# A nanobody against an ABM domain-containing protein

A lysine on a β-strand stands out in this site on an ABM domain-containing protein, a surface otherwise rich in acidic and hydrophobic side chains, many of them helical. The binder is a 123-residue nanobody (VHH). All structures and outcomes here are computed predictions, and none comes from an assay.

Target sequence: MIKVVAKHFMKVDRIHEFLERANELIEASLKEEGCISYGLYKDLNDSEVVTMIEEWKDMAALDNHKASEHFKRIVPSLNEFYEREGEINVYREI

Starting nanobody: QVQLVESGGGLVQAGGSLRLSCAASESISSIYVMGWFRQAPGPEREFVATIFIIDGSTYYRNSVKGRFTISRDNAKNTVYLQMNNMKPEDTAVYYCAALRPSRSRKSGPSSYWGQGTQVTVSS

Structure prediction before any mutation:
């Protein structure tokens, strides 16, 4: 099992619009064969931070996700909503 | 399907106040975030304010901070926009919006919009 934690620092006046477009990505990603979970989380201690937390069967499933039509279309379009560069960390279950 | 009905729009003089209401057809506890957008004649719809239902945190367009307040009443399934010290540039059709989170493989509409309510600020 592969876990992805993608922390994003939001333009706070764009959060609602970001959530709308991100929901489309979430819906499409949850339909992928190797997707275990895919969801967006609000940081309860930092109002500017939202985090995507994903679980994939294996690296092949994650690679297929990155090659998908919805990823290639939507993920670049989300960059306009970020105040600054975030963090993406990928973990393997041990 | 969530239906959103805005009310409380109208004519107000500059410096005056209005309170908009957005009633949801379902419990808003199942809704992630609700907010207000507005559209003046001409260009695109602009963000005004949003509230996260889970924790009550709020976000505002810079030009309305300190003048507008978004709030919720979960028992009435209603979100409000209190607009104080109104200016002619606040004139627009105001739309309520709601987002339901996409947390399952089951598909369904996740974004909902009201029909809009006109707000006009005269000088």
């Amino acid at each position: 099992m592969i876990k992805v934690v993608a922390k994003h620092f939001m333009k706070v006046d764009r959060i609602h619009e970001f959530l709308e477009r991100a929901n489309e990505l979430i819906e499409a990603s949850l339909k992928e064969e190797g997707c275990i979970s895919y969801g967006l989380y609000k940081d309860l201690n930092d109002s500017e931070v939202v985090t995507m937390i994903e679980e994939w069967k294996d690296m092949a499933a994650l690679d297929n996700h990155k090659a998908s039509e919805h990823f290639k279309r939507i993920v670049p379009s989300l960059n306009e909503f970020y105040e600054r560069e975030g963090e993406i960390n990928v973990y393997r279950e041990i | 399907q969530v239906q959103l009905v805005e009310s409380g729009g109208g004519l107000v003089q500059a410096g005056g106040s209005l309170r908009l209401s957005c009633a949801a057809s379902e419990s808003i506890s199942s809704i992630y975030v609700m907010g207000w957008f507005r559209q003046a004649p001409g260009p695109e719809r602009e963000f005004v304010a949003t509230i996260f239902i889970i924790d009550g945190s709020t976000y505002y367009r810079n030009s309305v901070k300190g003048r507008f307040t978004i709030s919720r009443d979960n028992a009435k399934n209603t979100v409000y926009l209190q607009m104080n010290n109104m200016k002619p540039e606040d004139t627009a059709v105001y739309y309520c919006a709601a987002l339901r989170p996409s947390r399952s493989r089951k598909s369904g509409p996740s974004s909902y919009w009201g029909q809009g309510t006109q707000v006009t600020v005269s000088s």

Numbering runs sequentially along each chain, without an antibody scheme. Residues belong to the nanobody unless identified as the target's. Each step is made on the current lead and compared with it, and its substitutions are dropped unless they produce a new lead.

## Contacts with the target's helical surface

Step 1 combines Thr50Ala and Leu99Ala and is predicted to destabilize the complex greatly. In the starting design, Thr50 in CDR2 hydrogen-bonds to target His16, and Leu99 in CDR3 rests against target Leu19 and Glu20. Alanine offers neither the hydroxyl nor the bulk, and the variant cannot be placed reliably. Either loss could be responsible.

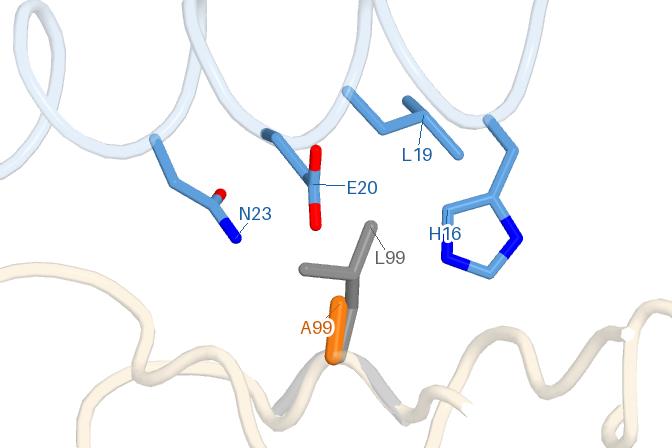
Leu99Ala overlaid on the earlier pose near target His16, Leu19, Glu20 and Asn23, with the old side chain gray, the new one orange and target residues blue. Throughout, dashed lines are the polar contacts of just the one model drawn; the text follows the consensus of the predictions, so the two can differ.

Step 2 pairs Met34Thr with Arg105Ile, and the predicted effect is negative. Position 34 in CDR1 only grazes target His16 in either form. Arg105 in CDR3 donates a hydrogen bond to the backbone of target Cys35, whereas isoleucine makes a nonpolar contact with target Leu30. The lost bond is a plausible cause, though Met34Thr may also disturb the fold.

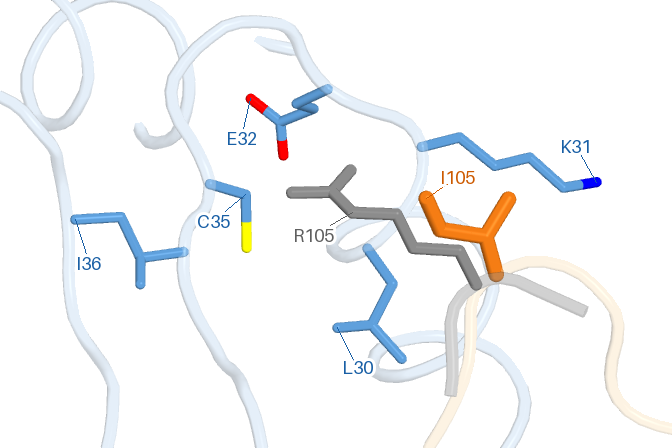
Arg105Ile with target Leu30, Glu32 and Cys35.

## CDR2 and the surface around target Lys42

Step 3, Phe52Trp, is predicted to destabilize the complex. Phe52 sits against target Ile15, Leu19 and Lys42. Tryptophan keeps these partners and reaches target Val50, while Asp55 lies closer against target Lys42. However, Thr50 loses its hold on target His16, suggesting that the larger ring displaces its neighbours.

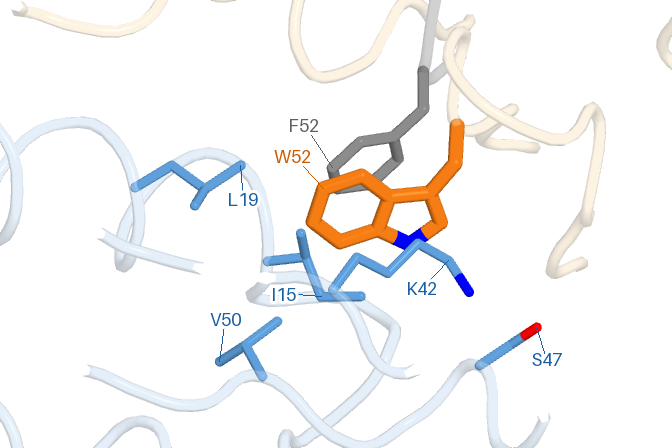
Phe52Trp among target Ile15, Leu19, Lys42 and Val50.

For Phe52Leu, step 4, the predicted effect is strongly negative, and no dependable binding arrangement emerges. Leucine is hydrophobic too, but it probably lacks the reach and flat face needed to span target Ile15, Leu19 and the aliphatic stem of target Lys42.

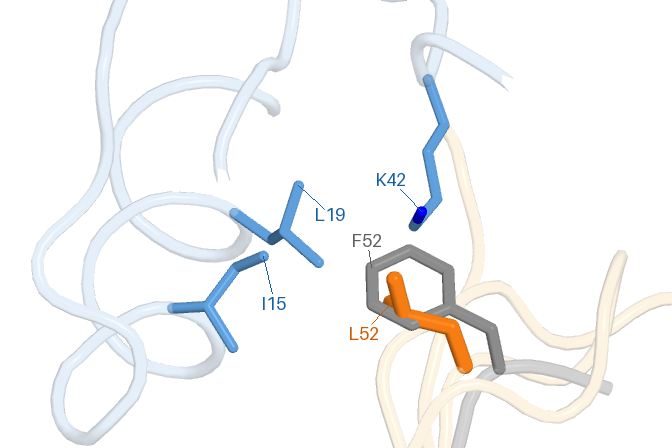
Phe52Leu beside target Ile15, Leu19 and Lys42.

Tyr59Lys, in step 5, is predicted to destabilize the complex severely. The tyrosine covers target Val12, Ile15, Lys42 and Ser47 and hydrogen-bonds to that serine's backbone. The variant's position is uncertain, but lysine would remove the broad ring and bring a like charge near target Lys42.

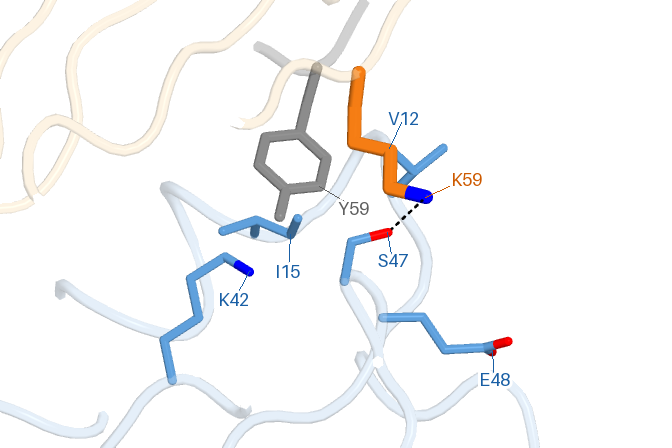
Tyr59Lys with target Val12, Ile15, Lys42 and Ser47.

Step 6, Ile54Gly, is predicted to stabilize the complex and becomes the current lead. Neither residue touches the target consistently. Farther away, Arg105 gains contact with target Leu30 and a hydrogen bond to the backbone of target Glu32. Glycine may let CDR2 turn with less strain, but no local contact explains the gain.

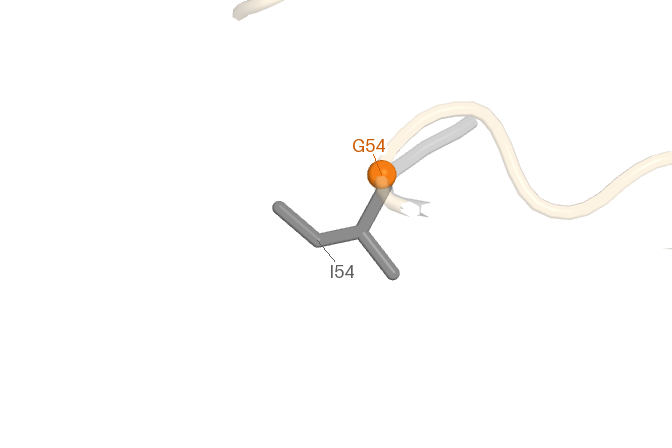
Ile54Gly, with no target residue near enough to be drawn.

## Contacts across the CDR loops

Step 7 introduces Tyr32Gln and Pro109Val, with a strongly negative predicted effect. In the current lead, Tyr32 in CDR1 meets target Leu19, and Pro109 in CDR3 lies against target Asn23 and Glu27. The model cannot settle on a placement for the variant. Losing aromatic cover or proline's backbone restraint could each contribute.

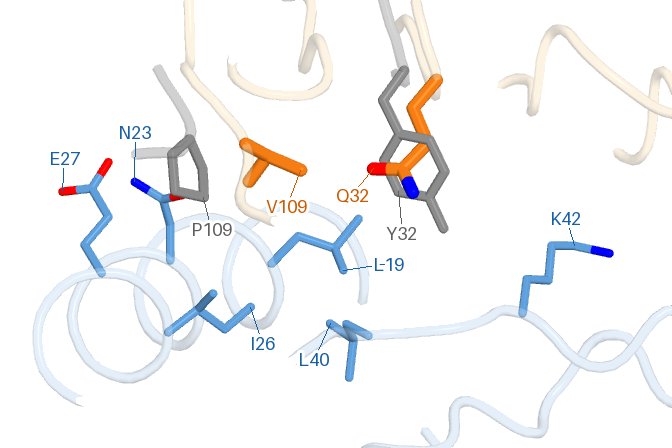
Pro109Val and Tyr32Gln with target Leu19, Asn23, Ile26 and Glu27.

Asp55Glu and Ser110Asp, together in step 8, are predicted to destabilize the complex. Glutamate preserves the aspartate's salt bridge to target Lys42 and also touches target Leu44, while position 110 gives up a glancing contact with target Asn23. New hydrogen bonds appear elsewhere, but Tyr32 leaves target Leu19, Phe37 leaves target Glu17, and Arg105 loses a bond to the backbone of target Leu30. The longer side chain may shift the fit, or Asp110 may suit the acidic helix poorly.

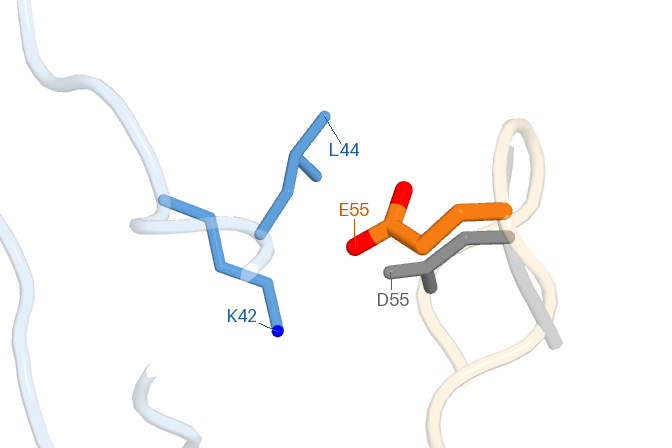
Asp55Glu next to target Lys42 and Leu44.

In step 9, Met34Ile with Asp55Ser has a large negative predicted effect. No reliable complex is obtained. Met34 has little contact with the target, so the likelier cause is that neutral serine cannot form a salt bridge with target Lys42.

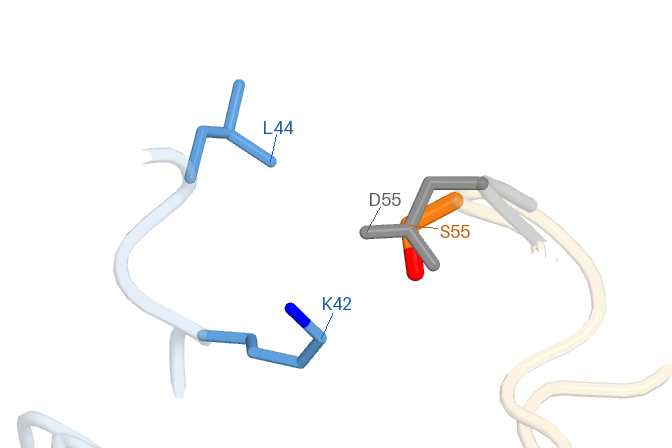
Asp55Ser overlaid on the earlier pose near target Lys42 and Leu44.

Step 10 combines Asp55Ser with Leu99Met and is predicted to destabilize the complex sharply, leaving its geometry unresolved. The charge facing target Lys42 is removed, and a flexible chain replaces the branched leucine beside target Leu19. The shared substitution in steps 9 and 10 points to Asp55, although neither step isolates it.

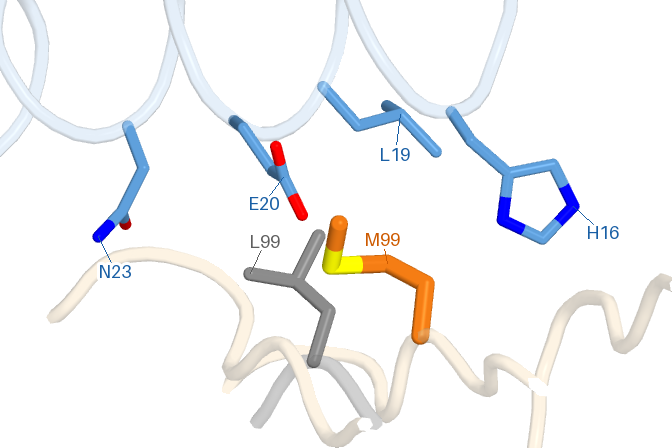
Leu99Met near target His16, Leu19, Glu20 and Asn23.

For step 11, Phe52Tyr plus Arg105Lys, the predicted effect is heavily negative, with no trustworthy placement. Tyrosine adds a hydroxyl in the largely nonpolar space by target Ile15 and Leu19. Lysine keeps the charge but lacks the broad guanidinium group with which Arg105 bonds to the backbone of target Leu30, Glu32 and Cys35. Either change could spoil the fit.

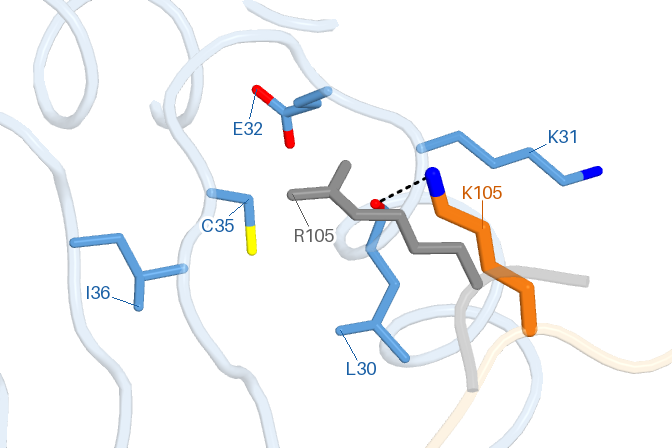
Arg105Lys with target Leu30, Glu32 and Cys35.

Step 12, Phe52Asn, is predicted to destabilize the complex by a wide margin. The variant's orientation is undetermined, and a small polar amide presumably covers target Ile15, Leu19 and Lys42 poorly. Taken together, the variants at position 52 suggest that both shape and nonpolar character matter.

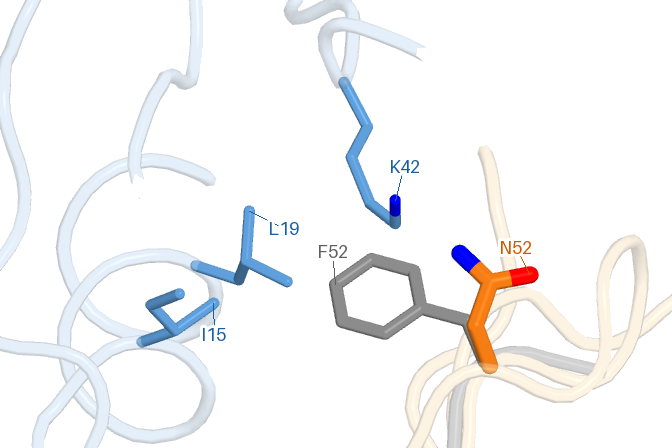
Phe52Asn overlaid on the earlier pose by target Ile15, Leu19 and Lys42.

## CDR3 along target Asn23 and Glu27

Step 13 brings Pro101Leu and Gly108Ala, and the predicted effect is positive, making this the current lead. Leucine reaches target Leu19, where proline made no lasting contact, and position 108 still only brushes target Glu27. Ser102 gains hydrogen bonds to target Asn23 and Glu27. These gains appear to outweigh the lost contacts of Tyr32 with target Leu19, Phe37 with target Glu17 and Arg105 with target Glu32. CDR3 probably resettles against the helix, through either substitution or both.

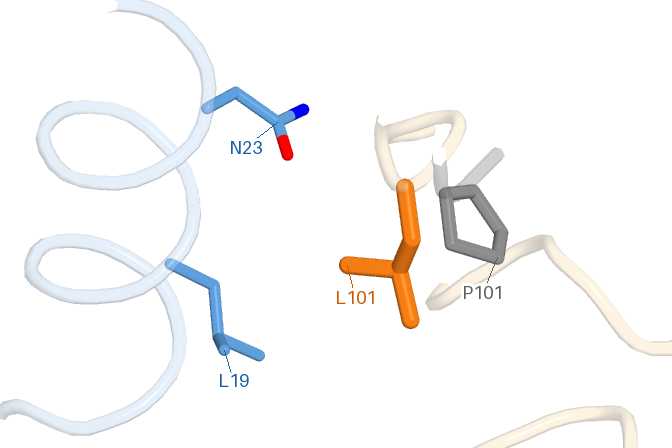
Pro101Leu beside target Leu19 and Asn23.

Ser102Val, step 14, is predicted to stabilize the complex and is carried forward. Valine keeps the backbone hydrogen bond to target Asn23 and the contacts with target Asn23, Ile26 and Glu27. It cannot make serine's side-chain bond to target Glu27, but Ser107 now supplies one, and Phe37 regains target Glu17. A branched nonpolar group probably suits target Ile26 better than a hydroxyl does.

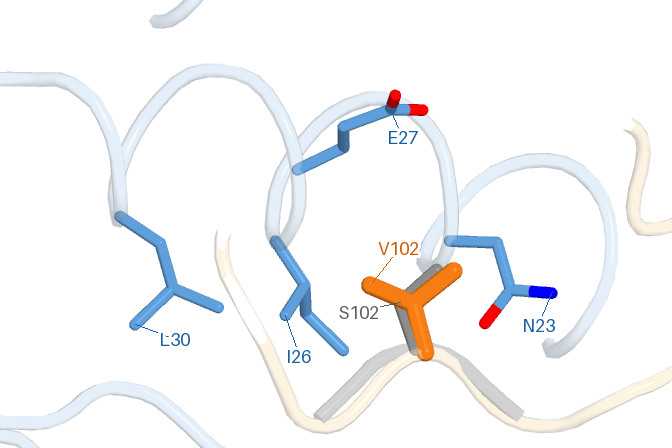
Ser102Val with target Asn23, Ile26, Glu27 and Leu30.

Step 15 pairs Ser107Asp with Ser110Gly, has a positive predicted effect, and gives the new lead. Ser107 hydrogen-bonds to target Glu27 and Lys31, whereas aspartate stays clear of the target. Position 110 remains at the fringe of target Asn23. Pro109 gains contact with target Glu27, but Phe37, Leu101 and Val102 each give up some packing. The contacts do not account for the improvement, which may come from loop conformation.

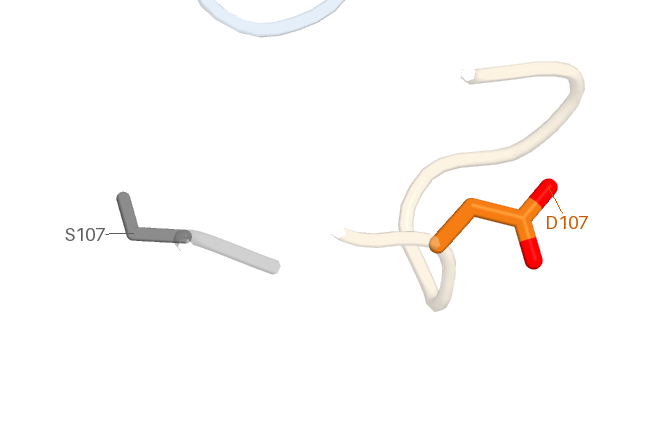
Ser107Asp with the old binder overlaid on the new pose and no target residue close enough to be drawn.

Leu101Asn and Pro109Lys, in step 16, are predicted to destabilize the complex substantially. Leu101 skims target Leu19 and Asn23 and Pro109 rests on target Asn23 and Glu27, but neither replacement engages the target. Val102 loses its bond to target Asn23, and Arg105 loses its hold on target Leu30 and Cys35. Val33, Phe37 and Phe47 gain contacts around target His16 and Glu17, apparently too little to offset CDR3 lifting away. As in step 7, the proline may be needed to shape the loop, but it is not changed alone.

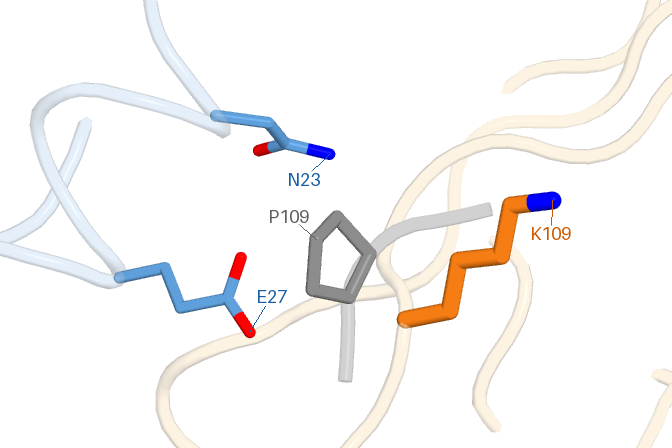
Pro109Lys near target Asn23 and Glu27.

## The CDR2 edge beside target Lys42

Step 17 combines Ser57Arg and Arg100Phe, and the predicted effect is strongly negative. Arginine trades serine's hydrogen bond to target Lys42 for bonds to the backbone of target Asp43 and Leu44 and a contact with target Ser47. Position 100 in CDR3 keeps its backbone bond to target Asn23, and Phe47 gains target Val12. A positive charge beside target Lys42 may be costly, though an effect of Phe100 on the loop cannot be excluded.

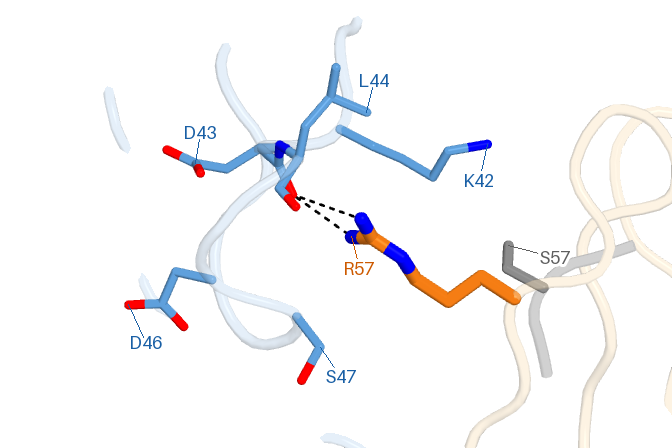
Ser57Arg with target Lys42, Asp43, Leu44 and Ser47.

## The resulting complex

The best design is the lead from step 15, carrying Ile54Gly, Pro101Leu, Ser102Val, Ser107Asp, Gly108Ala and Ser110Gly. Its interface is modelled with confidence, and it is predicted to form a much more stable complex than the starting nanobody.

Final nanobody: QVQLVESGGGLVQAGGSLRLSCAASESISSIYVMGWFRQAPGPEREFVATIFIGDGSTYYRNSVKGRFTISRDNAKNTVYLQMNNMKPEDTAVYYCAALRLVRSRKDAPGSYWGQGTQVTVSS

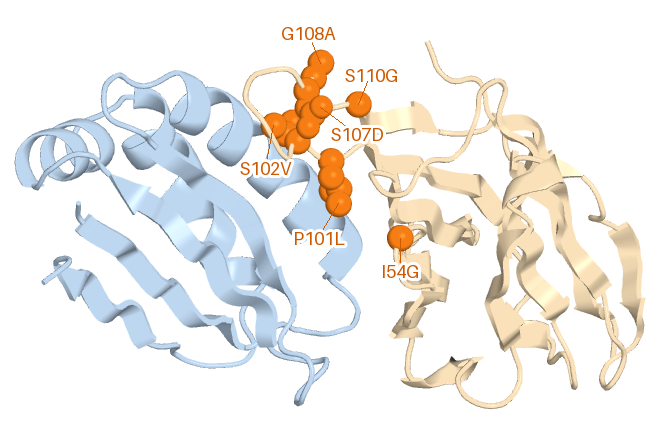
The whole final complex, with the target pale blue, the nanobody pale orange and side chains that differ from the start as orange spheres.

## What the target wants

Around target Ile15, Leu19 and Lys42, the predictions favor phenylalanine at position 52 and tyrosine at 59, with the strongest evidence coming from substitutions made alone. Paired substitutions also support a short acid at 55 and a small hydroxyl at 57 for target Lys42. Positive charges beside that lysine, and larger, smaller or more polar residues at 52, are best avoided.

Along the helix, the predictions favor a small branched hydrophobic residue at 102 against target Ile26. Less directly, they support Thr50 for target His16, Leu99 for target Leu19, Pro109 by target Asn23 and Glu27, and Arg105 for the backbone at target Leu30 and Cys35.

The room for predicted improvement lies mostly at the edges, in glycine at 54 and in the CDR3 residues flanking these anchors. New contacts are not worth pursuing when they displace established ones.